Q: A glutamate sits one helical turn from an arginine, beside an exposed strand edge, on a CobQ/CobB/MinD/ParA nucleotide binding domain-containing protein from Chloroflexota.

That target's sequence is: MFVLVMGAKGGVGTTSVALHLARRAARGIGLDLTADGQLAARLSRPTWTLSDAALRSAQQQRMVDQVVKQSVSLLWTPVCALPNISVAAWDFVRAVAARATVVADGGIEPLEEAARLADVTVIVSAESDVARYHAQRLGRRFPNAQVLELDLSQSRNETRDAARELAARLFE

The starting 67-residue minibinder is: SLADELDIRSKTNKENGDIFVIAYFKFKGREYLKLLLIENPEGTKTEEQVLEEAKKAVDRYIKKHLQ

The predicted pose of the binder on its target:
Amino acid sequence: MFVLVMGAKGGVGTTSVALHLARRAARGIGLDLTADGQLAARLSRPTWTLSDAALRSAQQQRMVDQVVKQSVSLLWTPVCALPNISVAAWDFVRAVAARATVVADGGIEPLEEAARLADVTVIVSAESDVARYHAQRLGRRFPNAQVLELDLSQSRNETRDAARELAARLFE
Amino acid sequence: SLADELDIRSKTNKENGDIFVIAYFKFKGREYLKLLLIENPEGTKTEEQVLEEAKKAVDRYIKKHLQ
Repeated sequence: MFVLVMGAKGGVGTTSVALHLARRAARGIGLDLTADGQLAARLSRPTWTLSDAALRSAQQQRMVDQVVKQSVSLLWTPVCALPNISVAAWDFVRAVAARATVVADGGIEPLEEAARLADVTVIVSAESDVARYHAQRLGRRFPNAQVLELDLSQSRNETRDAARELAARLFE
Repeated sequence: SLADELDIRSKTNKENGDIFVIAYFKFKGREYLKLLLIENPEGTKTEEQVLEEAKKAVDRYIKKHLQ
């Protein structure tokens, strides 16, 4: 399964939602598709980058096996070393998603390739007029996306609890 | 209710009696998961009252933001 999480604007909790969804999925794997590596930073940097996966495409099945067997959600970031994500890298992500649950942090400017891979899209919004405006704009672009509206005045525990409820609906 | 489907789950904050609500609903073919805080300063709100307040809050949200 491939789950794409996108944010209405910066600071609404997109990365936190992606992190908690990946942790609650069976064989959950985090994928950082943000320009600034926010998910990667929370997981103390990834073991694998999509660049490394693409360079090893002739051994793709072995690398897919290694990623799926790891007990920790791996964070893959294209931003640290890559200007663009190759077709081979997307093929690798697709192969992983066939055997595990990939949860991608798409940030506020989600990649079209990620949206095409997604089985589920989630728009993270907040209780503000600006966040709601952009969530509606994203919703028109991604008509099948679910909307998760967070309360920005709430603690991080409430974001975790909201992501837990969403995970129960997506992964049961 | 203006929602097509509605499922409300709540958790009471034991320190202040406030009720944290997660409202799942569908409207015009889109799924929503909305966080709500229901104030309960006297700790006297029943589960039925919480459910009714949450339903009204969802309807207000739909009327204001989704139409």

How do they meet?

A: The binder's third strand pairs with target Val147 and Glu149, while its first two strands face the helix bearing that glutamate and arginine, Glu165 and Arg169. All structures and outcomes here are computed and have not been verified by measurement.

Q: What happens with binder Tyr24 to Phe and Lys34 to Tyr?

A: The design ranks far worse, with no reliable pose. In the parent sequence, the best so far, Tyr24 rests on target Arg169 and Lys34 forms salt bridges with target Glu127 and Glu149. Losing that charge is a plausible cause.

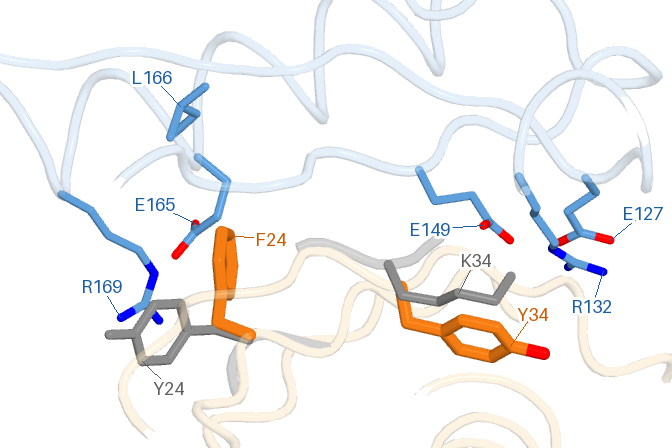
Lys34 to Tyr and Tyr24 to Phe on the parent's pose near Glu127, Glu149 and Arg169, with old side chains gray, new ones orange and target residues blue. Only one of the repeated predictions is pictured each time, with dashes for its possible hydrogen bonds; the text counts only contacts that most of the models share.

Q: And Phe20 to Met with His65 to Tyr?

A: The ranking is essentially unchanged. On the second strand, Met20 keeps target Glu158 and adds Asp161. On the binder's helix, Tyr65 retains target Arg132 and Gln136 and hydrogen-bonds to Asp129. The extra contacts bring no net gain, so the parent stays.

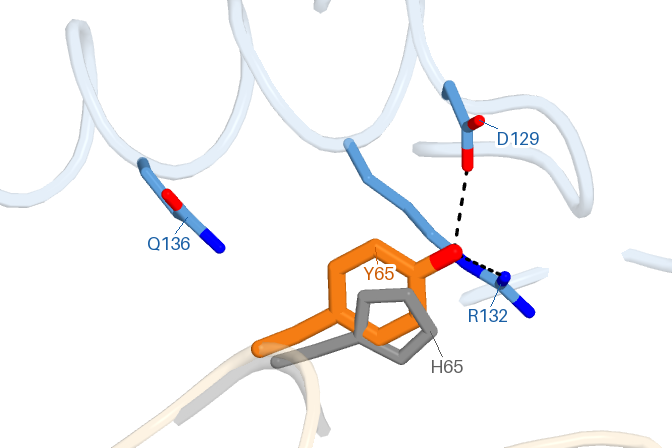
His65 to Tyr near target Asp129, Arg132 and Gln136.

Q: Lys34 to Gly alone?

A: It is a much poorer predicted binder, lacking a dependable pose. Glycine removes the salt bridges to target Glu127 and Glu149 and probably loosens the pairing strand.

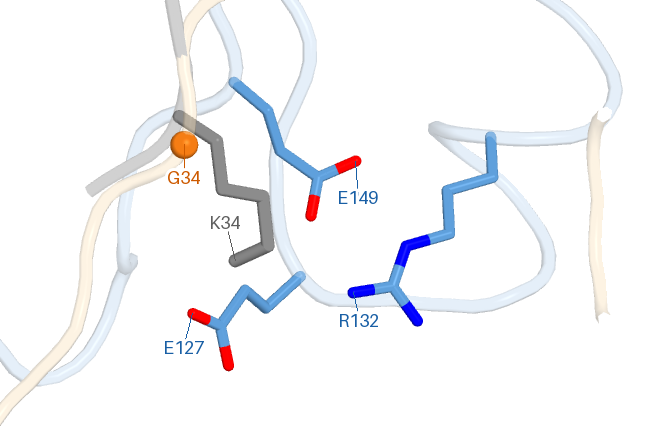
Lys34 to Gly on the parent's pose, near target Glu127, Arg132 and Glu149.

Q: What about Tyr32 to Phe and His65 to Gln?

A: This comes out far behind, and its placement is uncertain. Tyr32 lay against target Val147, and His65 packed and hydrogen-bonded with target Arg132. Either the lost hydroxyl or the lost histidine ring could matter.

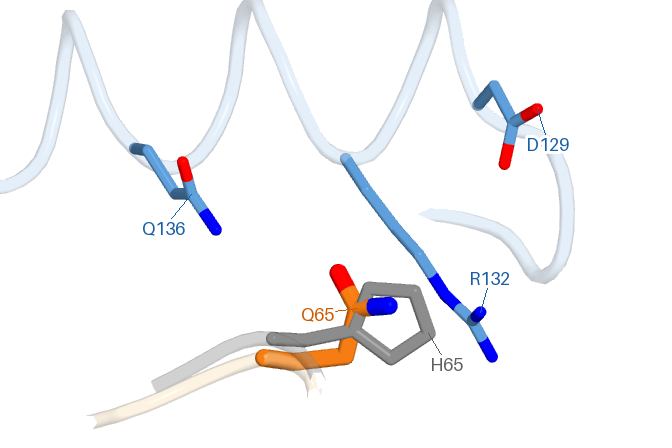
His65 to Gln near target Asp129, Arg132 and Gln136.

Q: Leu33 to Phe and Leu35 to Tyr, both on the pairing strand?

A: The modelled interaction gets weaker. Backbone pairing survives and Phe33 additionally reaches target Arg169, but Tyr35 trades target Leu150 for polar Gln154 and Glu158. The rings may fit less well between the target's strand and helix.

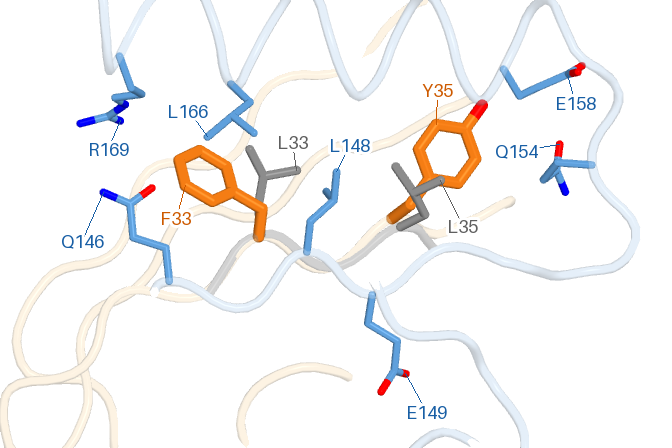
Leu33 to Phe and Leu35 to Tyr near target Leu148, Gln154, Glu158 and Leu166.

Q: How do Arg9 to Lys and Tyr24 to Trp fare?

A: They come out ahead and enter the parent sequence. Lys9, on the first strand, keeps the salt bridge to target Glu165 and now packs against it too. Trp24 offers target Arg169 a broader ring. Either could supply the gain.

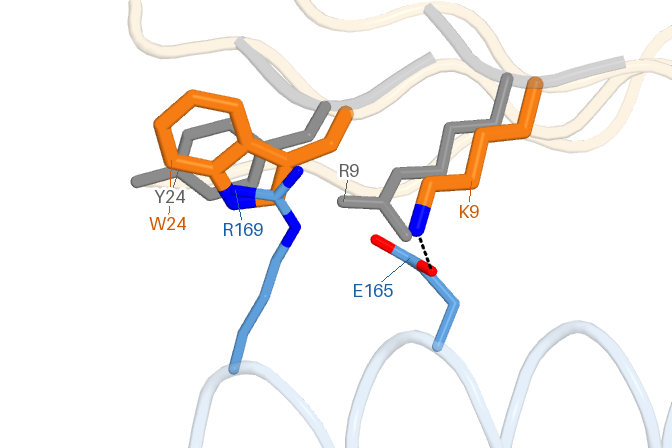
Arg9 to Lys and Tyr24 to Trp near target Glu165 and Arg169.

Q: Glu31 to Pro?

A: It is predicted to stabilize the complex and is carried forward. Pro31 preserves the backbone bond to target Val147 and the packing on Gln146, adding contact with Ala145. Binder Trp24 also gains a hydrogen bond to Gln146. Proline's rigidity may preshape this end of the strand.

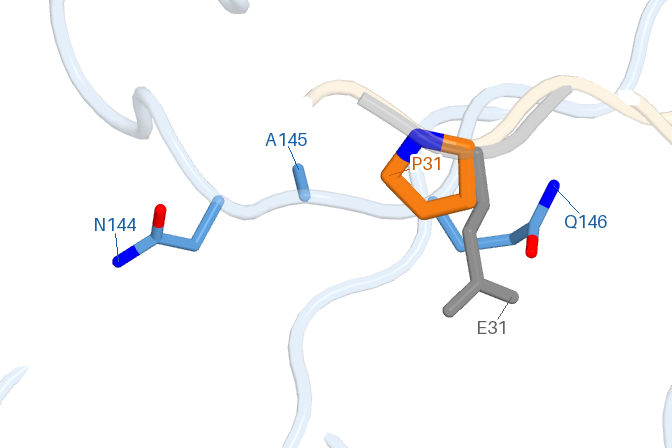
Glu31 to Pro near target Asn144, Ala145 and Gln146.

Q: Trp24 back to Tyr, with Leu33 to Val?

A: The design ranks much worse. Tyr24 lacks the bond to target Gln146, and Val33 still touches target Leu148 but falls short of Glu165 and Leu166. The smaller side chains probably leave the interface underfilled.

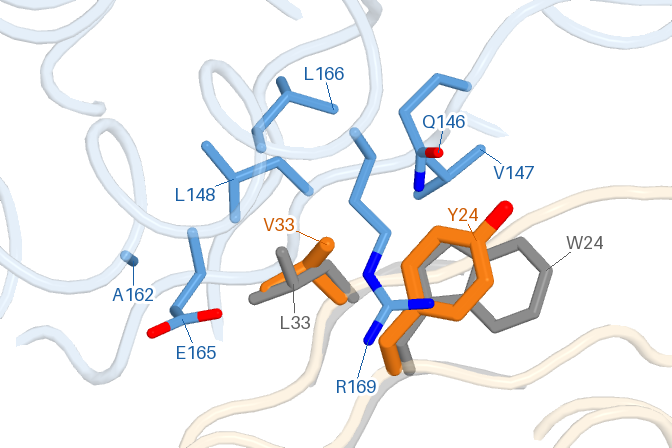
Leu33 to Val and Trp24 to Tyr near target Gln146, Leu148, Glu165 and Leu166.

Q: Tyr32 to Lys and Leu37 to Phe?

A: The pair falls far behind, with no convincing pose. Leu37 only grazed target Gln154, whereas Tyr32 covered target Val147. That makes losing the tyrosine the likelier cause, though it is not isolated.

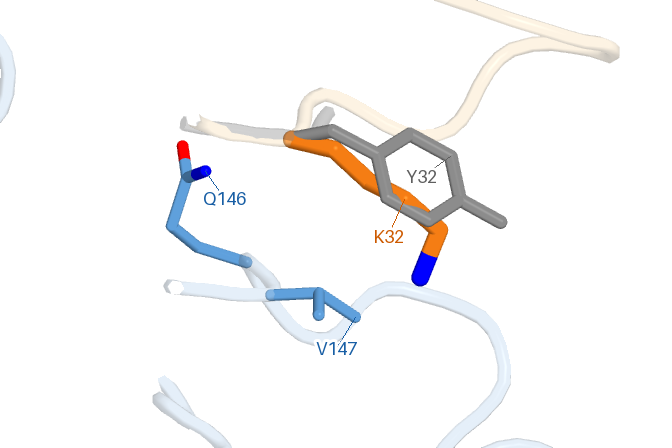
Tyr32 to Lys on the parent's pose, near target Gln146 and Val147.

Q: Phe20 to Asn and Leu33 to Arg?

A: The result is a far poorer predicted binder that finds no settled position. Phe20 lay on target Glu158, and Leu33 against target Leu148 and Leu166. Placing a charge among those leucines is probably costly.

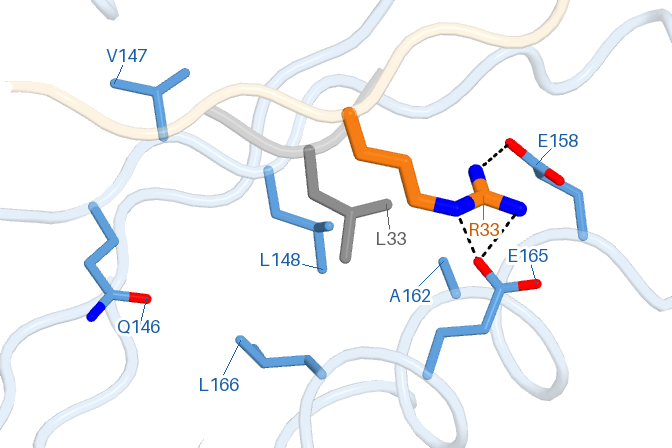
Leu33 to Arg near target Leu148, Ala162 and Leu166.

Q: Lys9 to Leu and Leu33 to Thr?

A: The modelled interaction weakens sharply. Leu9 touches target Glu165 but cannot form a salt bridge. Thr33 hydrogen-bonds to target Gln146 yet, like valine, misses Glu165 and Leu166. Both losses may contribute.

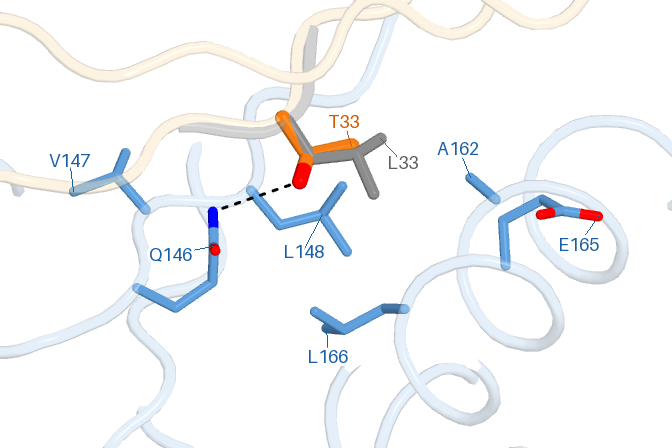
Leu33 to Thr near target Gln146, Leu148 and Leu166.

Q: Trp24 to Lys by itself?

A: It is predicted to destabilize the complex greatly. Lys24 gains a salt bridge with target Glu165 but loses the bond to Gln146, and binder Asp7 loses its salt bridge with target Arg169. A broad ring seems to suit that arginine better than another positive charge.

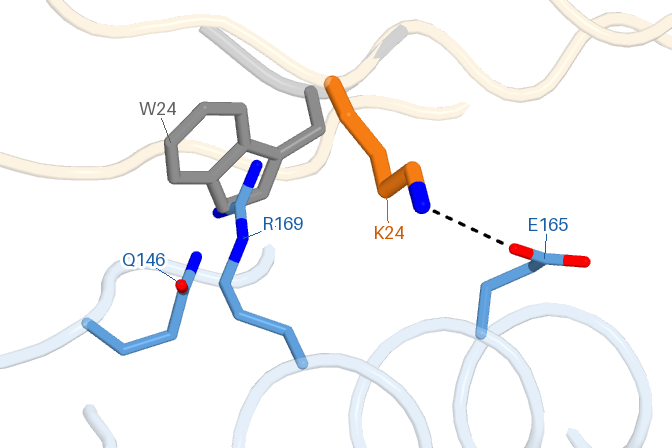
Trp24 to Lys near target Gln146, Glu165 and Arg169.

Q: Ile22 to Tyr and Leu33 to Trp?

A: This ranks far worse. Tyr22 adds a hydrogen bond to target Asp161, and Trp33 reaches target Gln146 and Arg169, while binder Trp24 loses its bond to Gln146. Crowding is possible, but the contacts do not explain so large a drop.

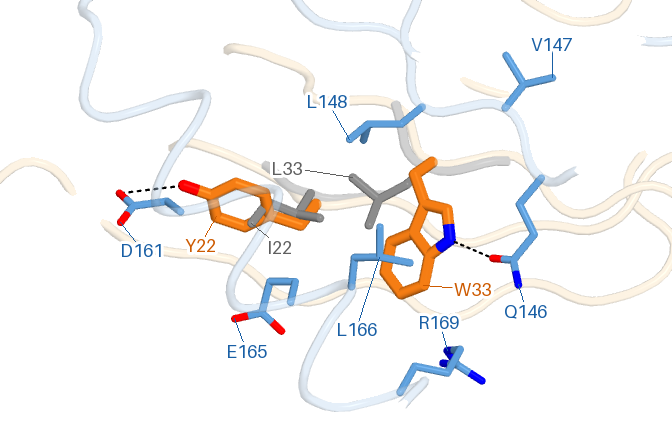
Leu33 to Trp and Ile22 to Tyr near target Gln146, Asp161 and Arg169.

Q: Leu35 to Lys?

A: It comes out behind. Lys35 forms a salt bridge with target Asp161 but leaves Leu150 and Ala162, which leucine covered. As with tyrosine here, polar contacts appear not to replace that nonpolar packing.

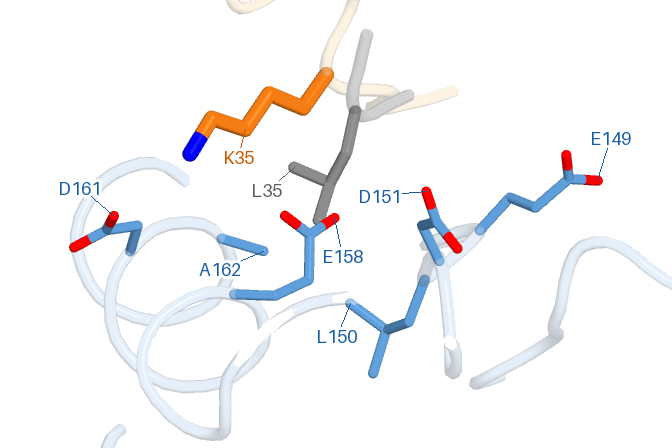
Leu35 to Lys near target Leu150, Asp161 and Ala162.

Q: Leu33 to Phe with Tyr61 to Ala?

A: The design ranks much worse, and no trustworthy pose emerges. Alanine removes the packing and hydrogen bond that Tyr61, on the binder's helix, gave target Glu149. Phe33 kept a pose earlier, which casts suspicion on Ala61 without proving it responsible.

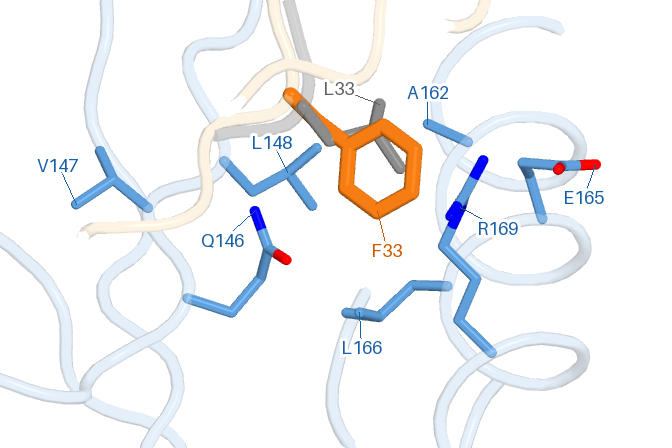
Leu33 to Phe near target Leu148, Leu166 and Arg169.

Q: Phe20 to Asn and Ile22 to Arg?

A: This is a better predicted binder and becomes the parent sequence. Asn20 adds a hydrogen bond to target Glu158. Where isoleucine only packed, Arg22 forms a salt bridge with target Glu165, and it also touches Ala162. Binder Trp24 exchanges target Gln146 for Glu165 and Leu166. Polar partners seem to suit this acidic helix face.

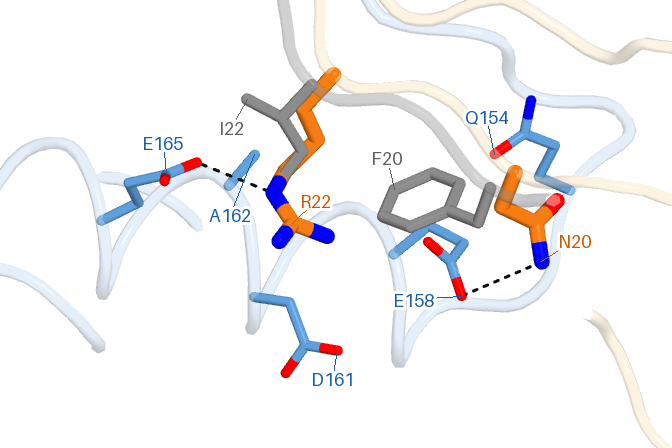
Ile22 to Arg and Phe20 to Asn near target Glu158, Ala162 and Glu165.

Q: Arg30 to His?

A: The modelled interaction gets much weaker. Arg30 hydrogen-bonded to the backbone of target Gly139 and Pro143, whereas His30 bonds to Pro143 and Ala145. Binder Lys9 and Lys11 also lose their salt bridges to target Glu165 and Asp161. Arginine's reach to Gly139, at a helix end, may steady the whole binder.

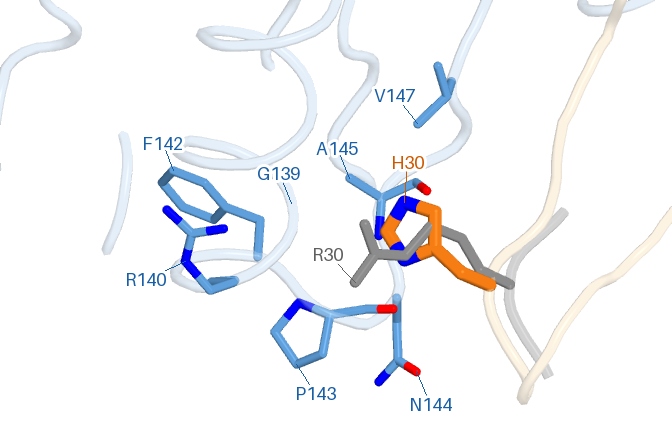
Arg30 to His near target Gly139, Pro143 and Ala145.

Q: Asn20 back to Phe?

A: It lands far behind. Phe20 touches target Gln154 and Glu158 but cannot hydrogen-bond to the latter, and binder Arg22 loses contact with target Ala162. So Asn20 matters in the prediction, at least alongside Arg22.

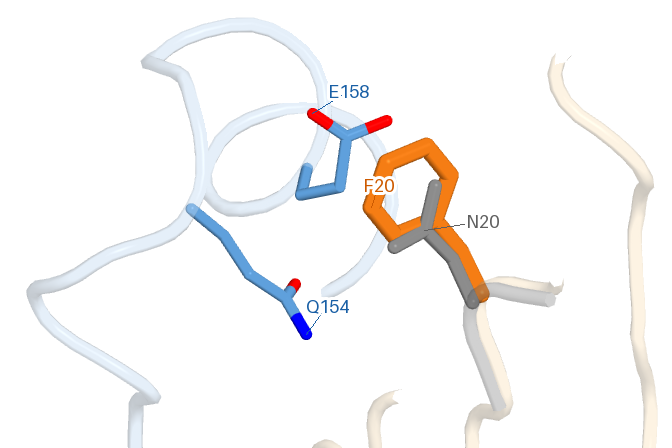
Asn20 to Phe near target Gln154 and Glu158.

Q: Which design is best overall?

A: The one carrying Arg9 to Lys, Phe20 to Asn, Ile22 to Arg, Tyr24 to Trp and Glu31 to Pro. It ranks far better than the start, and its interface is predicted with confidence.

Its sequence is: SLADELDIKSKTNKENGDINVRAWFKFKGRPYLKLLLIENPEGTKTEEQVLEEAKKAVDRYIKKHLQ

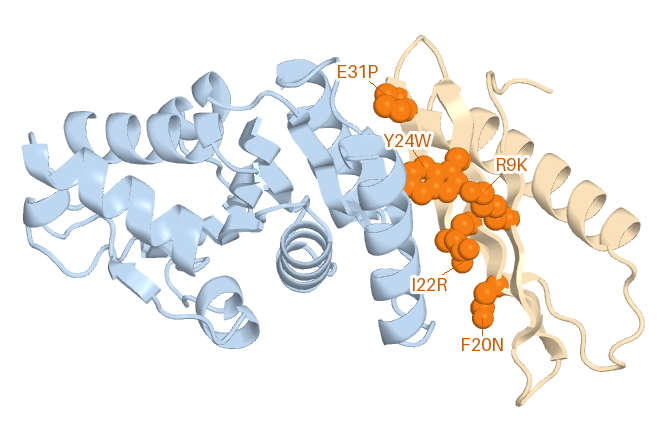
The final complex, with the target pale blue, the binder pale orange and side chains that differ from the start as orange spheres.

Q: What does this target want from a binder?

A: The predictions favor a strand paired with target Val147 and Glu149, carrying Arg30 for the backbone near target Gly139, a rigid Pro31, and Lys34 for target Glu127 and Glu149. Leucines at binder positions 33 and 35 suit the nonpolar patch around target Leu148 and Leu150.

Against the target's helix, they favor binder Asn20 at Glu158, positive Lys9 and Arg22 at Glu165, and the broad Trp24 ring at Arg169. Binder Tyr32 and Tyr61 look worth keeping, though neither is changed alone.

They disfavor removing Lys34, shortening Arg30, and putting lysine at binder position 24 or 35. Smaller, bulkier and charged replacements for Leu33 all appear in losing designs, always with another substitution. Extra contacts, even salt bridges, bring no predicted benefit here when they displace well-fitted packing.